The target is a diguanylate cyclase (GGDEF) domain-containing protein from Pseudomonadota.

Target sequence: MAGHDPLTGLPNRTLLRERLEKKLALGNGNKRSALLCLDLDHFRHANDTLGHAVGDLLLKPVTDRLKTCLGESDSIARLGGDEFIVIQEEVQTKERAAALAQRLVNAIGETFVVEGQPVQIGVSIGIAIAPDDGETADAVLKNADTALYKAKTDGRGTYCFFEPAMDAGIPKLTG

Starting nanobody, numbered sequentially along the chain: DVQLVESGGGLVQPGGSLRLSCAASESISYYGFMAWYRQGPGEQRELVAVINSAGSTNYADSVKGRFTISRDNAKNMVYLLMSNLRPEDTAVYYCNRYDRGPWGQGTQVTVSS

All structures and binding effects here are computed, not measured, and may be mistaken.

The first mutant is Arg97Asp, in the binder's CDR3. Arg97 forms salt bridges with target Glu83 and Asp145, although it also lies near the positive charge of target Arg13. The mutant scores below the starting design, which remains the current lead. The model cannot place it reliably on the target. Aspartate would face acidic partners, and that repulsion probably outweighs any relief near Arg13.

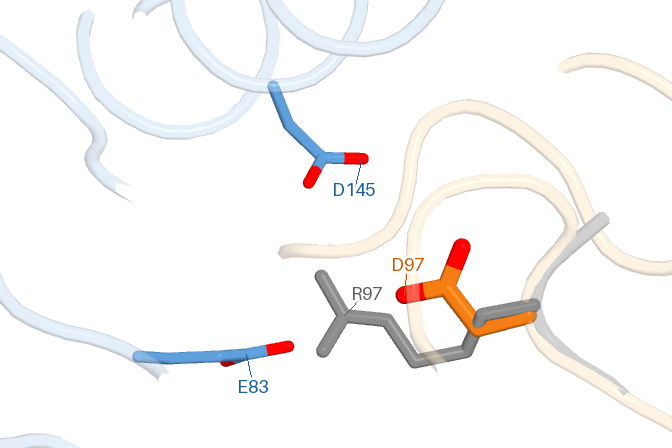
Arg97Asp laid onto the starting pose near target Glu83 and Asp145, with the old side chain gray, the new one orange and target residues blue. Throughout, dashed lines are the polar contacts of just the one model drawn; the text counts only contacts that most of the models share.

Arg100Lys changes another CDR3 arginine. Arg100 pairs with target Asp39 and Asp145, hydrogen bonds to the Asp145 backbone and rests against Leu148 and Lys152. The substitution is predicted to be deleterious, and no dependable binding geometry emerges. Positive charge alone seems insufficient: lysine lacks the broad guanidinium group that can span several acceptors.

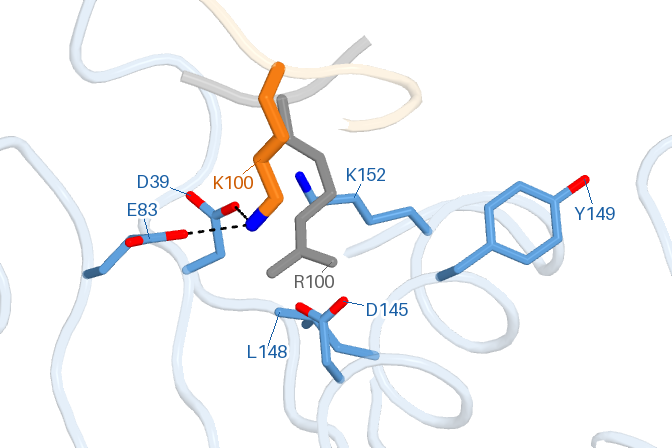
Arg100Lys with target Asp39, Glu83, Asp145, Leu148 and Lys152.

In CDR2, Asn52Arg replaces a residue that hydrogen bonds to the target backbone at Asp167 and Gly169 and touches Ile170. By the model, this mutant is less likely to bind than the current lead. Its placement is uncertain, but a long, charged side chain may be unable to reproduce the short amide's close fit to the backbone.

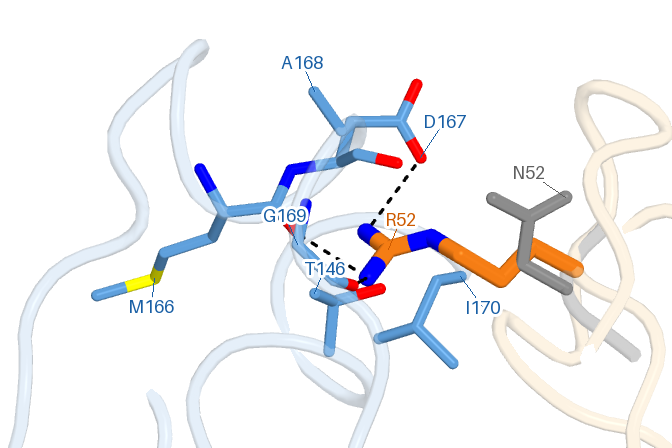
Asn52Arg beside target Asp167, Gly169 and Ile170.

Phe33Trp enlarges a CDR1 ring that sits against target Thr146, Tyr149, Ile170 and Pro171. The mutant is predicted to bind worse. There is no trustworthy complex to inspect, though the space between the target's helix and loop may be too tight for an indole.

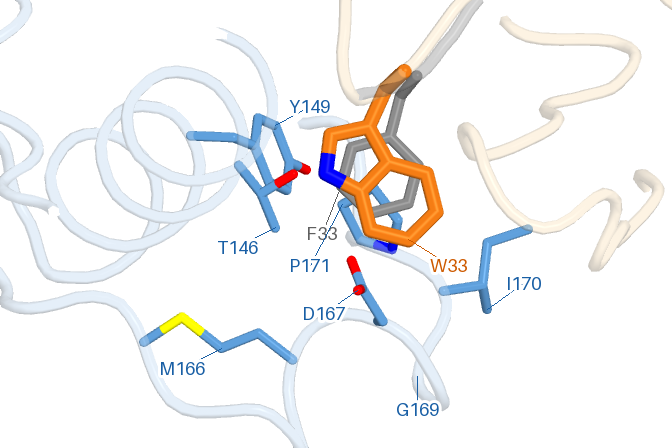
Phe33Trp among target Thr146, Tyr149, Ile170 and Pro171.

Tyr30Asp + Asn58Val alters CDR1 and CDR2 together. Tyr30 contacts target Arg13, Arg17, Asp138 and Leu141, with a hydrogen bond to Arg17. Asn58 touches target Ile170 and Leu173 and hydrogen bonds to the Pro171 backbone. The pair scores below the current lead, and its binding geometry is unresolved. Trading an aromatic surface for a negative charge near target Asp138 could be costly, but the effects of the two substitutions cannot be separated.

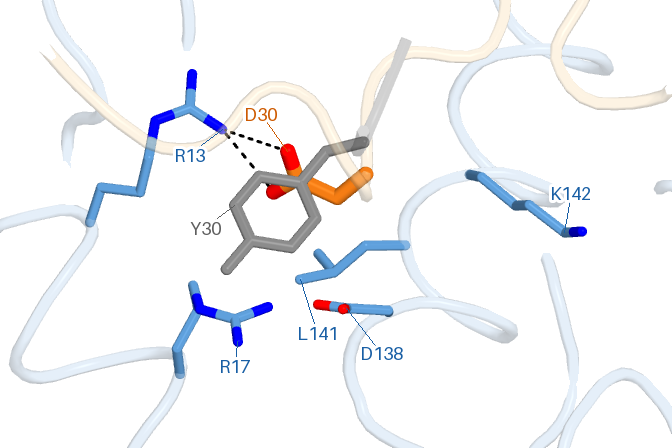
Tyr30Asp with target Arg13, Arg17, Asp138 and Leu141.

Gly32Ala adds a methyl group in CDR1, where the glycine backbone hydrogen bonds to target Asp145. This mutant is predicted to bind far better and becomes the current lead. Ala32 keeps the hydrogen bond and nestles against target Asp145, Thr146 and Tyr149. Binder Ser29 gains a hydrogen bond to target Asp138, while binder Arg100 and the Arg97 backbone gain bonds to target Tyr149. Binder Phe33 and Asn58 lose contact with target Thr146 and Ile170, respectively. The methyl probably fills a small gap against the helix, and it may also stiffen CDR1.

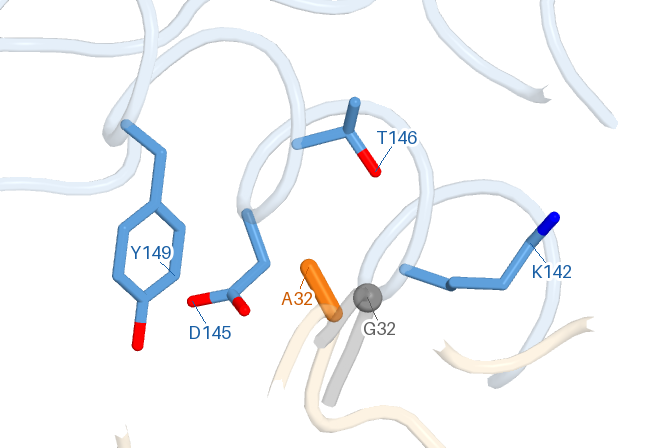
Gly32Ala beside target Lys142, Asp145, Thr146 and Tyr149.

With Ala32 carried forward, the next mutant is Arg100Leu + Gly101His in CDR3. Arg100 now forms salt bridges with target Asp39, Glu83 and Asp145, and the Gly101 backbone hydrogen bonds to target Arg44. The combination is predicted to be strongly deleterious. Both new residues bond to Arg44 through their backbones, and Leu100 touches target Lys152, but the salt bridges from position 100 are gone. Binder Ala32 also loses contact with target Tyr149. Removing a positive charge from the acidic cluster is the likeliest cause, although the histidine may contribute.

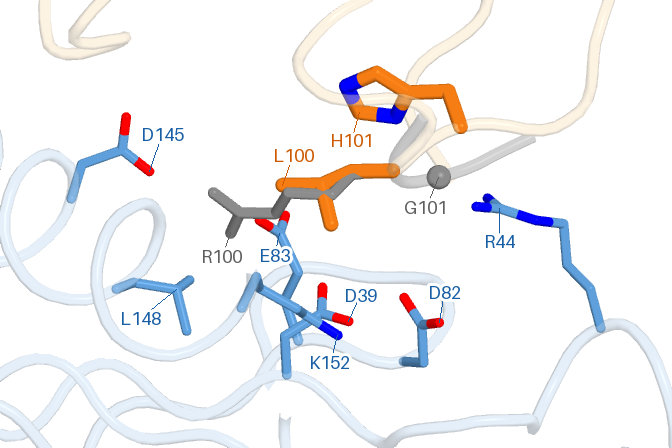
Arg100Leu + Gly101His with target Asp39, Arg44, Glu83, Asp145 and Lys152.

Gly101Ala changes only the glycine whose backbone bonds to target Arg44. It scores below the current lead. Ala101 loses that bond and merely grazes target Asp82, while target Tyr149 loses its packing with binder Ala32 and its hydrogen bonds to binder Arg97 and Arg100. The methyl may shift CDR3 without offering a useful interaction in return.

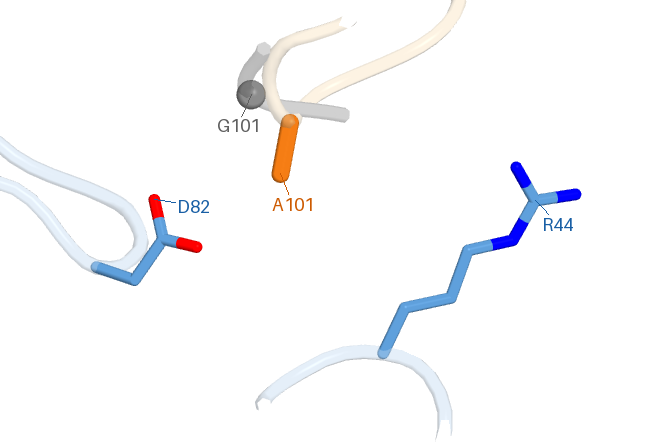
Gly101Ala near target Arg44 and Asp82.

Ser29Asn + Tyr30Trp changes neighbors in CDR1. In the current lead, Ser29 hydrogen bonds to target Asp138, and Tyr30 bonds to target Arg13 and lies against Arg13, Leu79, Leu141 and Lys142. The model finds this mutant more likely to bind, so both substitutions are kept. Asn29 only brushes Asp138, whereas Trp30 spreads across target Leu79, Asp138, Leu141, Lys142 and Asp145. Binder Tyr31 picks up a hydrogen bond to target Arg13, and binder Asp1 loses its salt bridge with target Arg78. The larger ring plausibly covers this partly hydrophobic surface better, but neither substitution is tested alone.

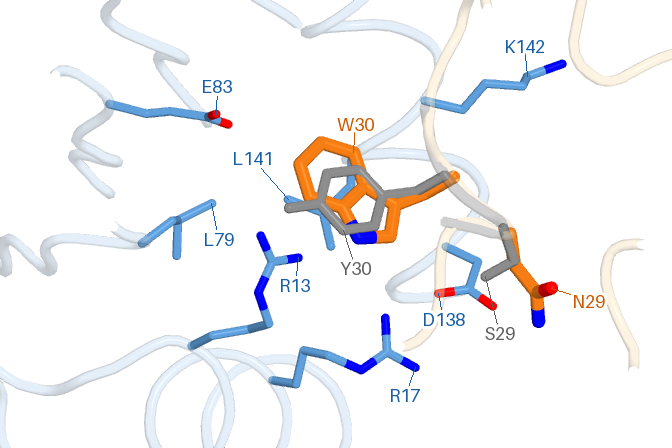
Ser29Asn + Tyr30Trp with target Arg13, Leu79, Asp138, Leu141 and Lys142.

Tyr98Ser + Arg100Thr puts small hydroxyl side chains into CDR3. Tyr98 rests on target Tyr149 and Pro171, while Arg100 engages target Asp39, Glu83, Asp145 and Tyr149. The mutant scores far below the current lead and has no reliable modelled position. It gives up aromatic packing and charge pairing at once, and either loss could be responsible.

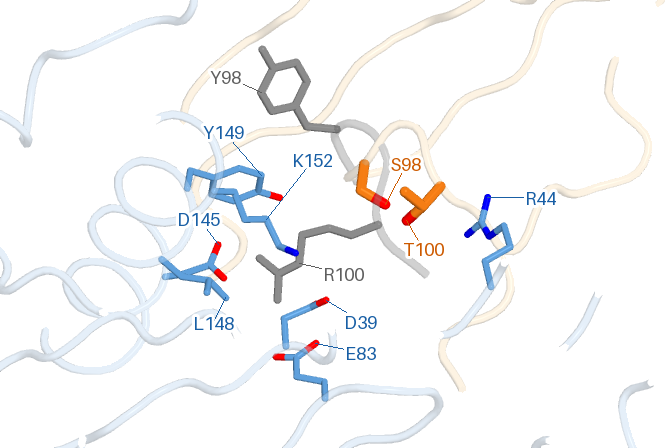
Tyr98Ser + Arg100Thr laid onto the current lead's pose, with target Asp39, Glu83, Asp145 and Tyr149.

Asn58Gln lengthens the CDR2 amide that hydrogen bonds to the backbone of target Pro171 and touches Leu173. The substitution is predicted to be beneficial and joins the current lead. Gln58 lies against target Ile170 instead. Binder Asn52 gains a hydrogen bond to the target Asp167 backbone, and binder Tyr98 now touches target Ile170 and bonds to the Pro171 backbone. Binder Leu47 and Val50 lose contact with target Leu173, and Val50 also with target Pro171. The benefit may come from a resettling of this target loop more than from glutamine's own contact.

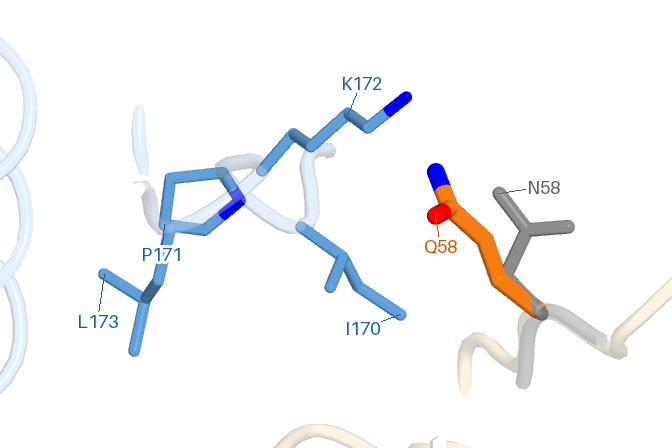
Asn58Gln beside target Ile170, Pro171, Lys172 and Leu173.

Arg97Tyr + Tyr98Leu returns to CDR3. Arg97 pairs with target Glu83 and Asp145, and its backbone bonds to Tyr149. Tyr98 contacts target Tyr149, Ile170, Pro171 and Leu173. Predicted binding is much worse. Tyr97 finds no consistent partner, and Leu98 retains only Tyr149. Binder Tyr31 gains contacts with target Arg13 and Glu83, but binder Asp1 leaves target Gly80 and Gly81. The missing salt bridges and reduced loop packing probably both matter, in unknown proportions.

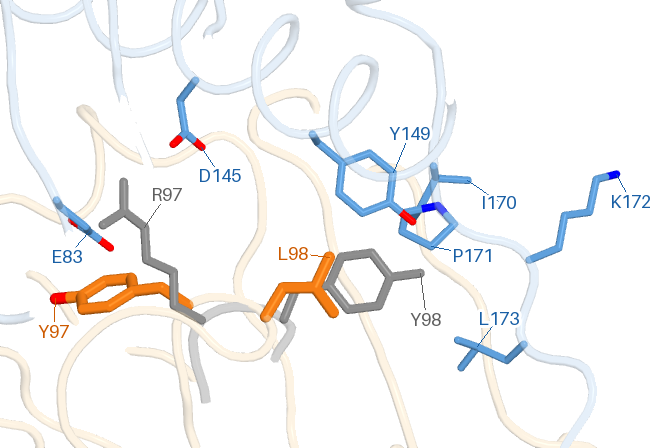
Arg97Tyr + Tyr98Leu with target Glu83, Asp145, Tyr149, Ile170 and Pro171.

Gly101Glu introduces an acid where the binder's backbone hydrogen bonds to target Arg44. It is predicted to be about neutral, and the current lead keeps glycine. Glu101 swaps the backbone bond for a salt bridge with Arg44 and lies against target Asp82, while binder Arg45 comes close to target Arg44. The new attraction may be just enough to offset the lost bond and these like-charge approaches, a compensation that alanine cannot supply.

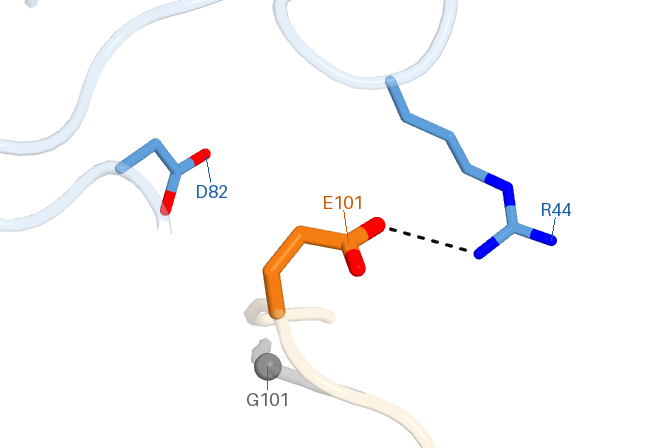
Gly101Glu near target Arg44 and Asp82.

Ser53Thr + Arg100Phe combines CDR2 and CDR3 substitutions. Ser53 touches target Lys142, and Arg100 bridges target Asp39, Glu83 and Asp145 while lying along Leu148, Tyr149 and Lys152. This mutant is far less likely to bind, by the model, which settles on no convincing complex. A phenyl ring cannot replace the salt bridges, an explanation consistent with the other losses at position 100, though a cost from threonine is not excluded.

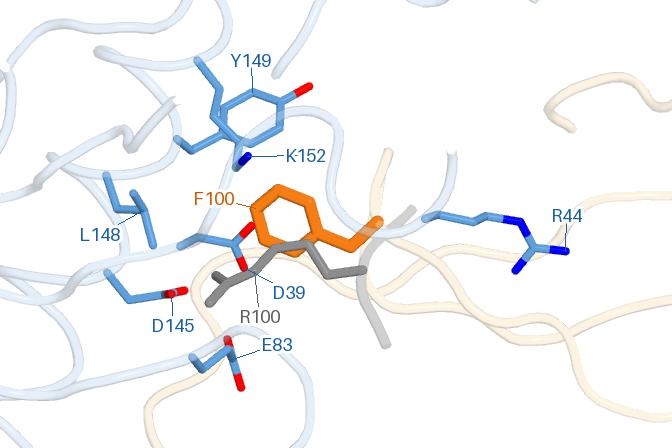
Arg100Phe among target Asp39, Glu83, Asp145, Leu148, Tyr149 and Lys152.

Tyr98Arg replaces the CDR3 ring that sits against target Tyr149, Ile170 and Leu173 and hydrogen bonds to the Pro171 backbone. The mutant scores below the current lead. Arg98 keeps only the Tyr149 contact, although binder Leu47 and Gln58 now reach target Leu173. A flexible, charged side chain probably suits this largely nonpolar patch less well than tyrosine does.

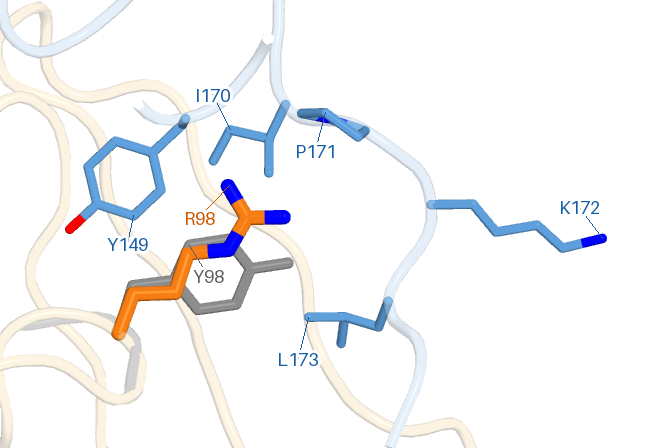
Tyr98Arg with target Tyr149, Ile170, Pro171 and Leu173.

The best design overall carries Ser29Asn + Tyr30Trp + Gly32Ala + Asn58Gln. It is predicted to bind far better than the starting nanobody, and its interface is modelled with confidence.

Final sequence: DVQLVESGGGLVQPGGSLRLSCAASESINWYAFMAWYRQGPGEQRELVAVINSAGSTQYADSVKGRFTISRDNAKNMVYLLMSNLRPEDTAVYYCNRYDRGPWGQGTQVTVSS

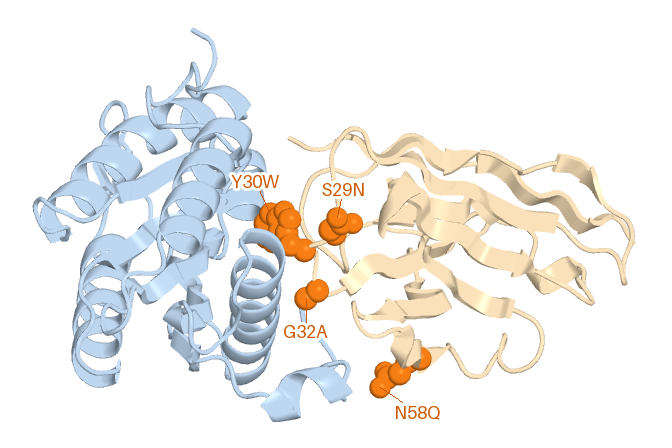
The final complex, with the target pale blue, the binder pale orange and the side chains that differ from the start as orange spheres.

Against this target, the predictions favor arginine at binder positions 97 and 100, facing the acidic cluster of target Asp39, Glu83 and Asp145. Along the target helix from Asp138 to Tyr149, they favor alanine over glycine at binder position 32, the clearest single gain, and a broad aromatic at 30, where tryptophan is supported only together with Asn29. The target stretch from Asp167 to Leu173 is best served by binder Phe33 and Tyr98 for packing, Asn52 for hydrogen bonds to its backbone, and Gln58 beside target Ile170. Binder position 101 can stay glycine, with glutamate tolerated and alanine disfavored. The predictions argue against reversing the charge at 97, replacing Arg100 even with lysine, enlarging Phe33 to tryptophan, or putting arginine at 52 or 98.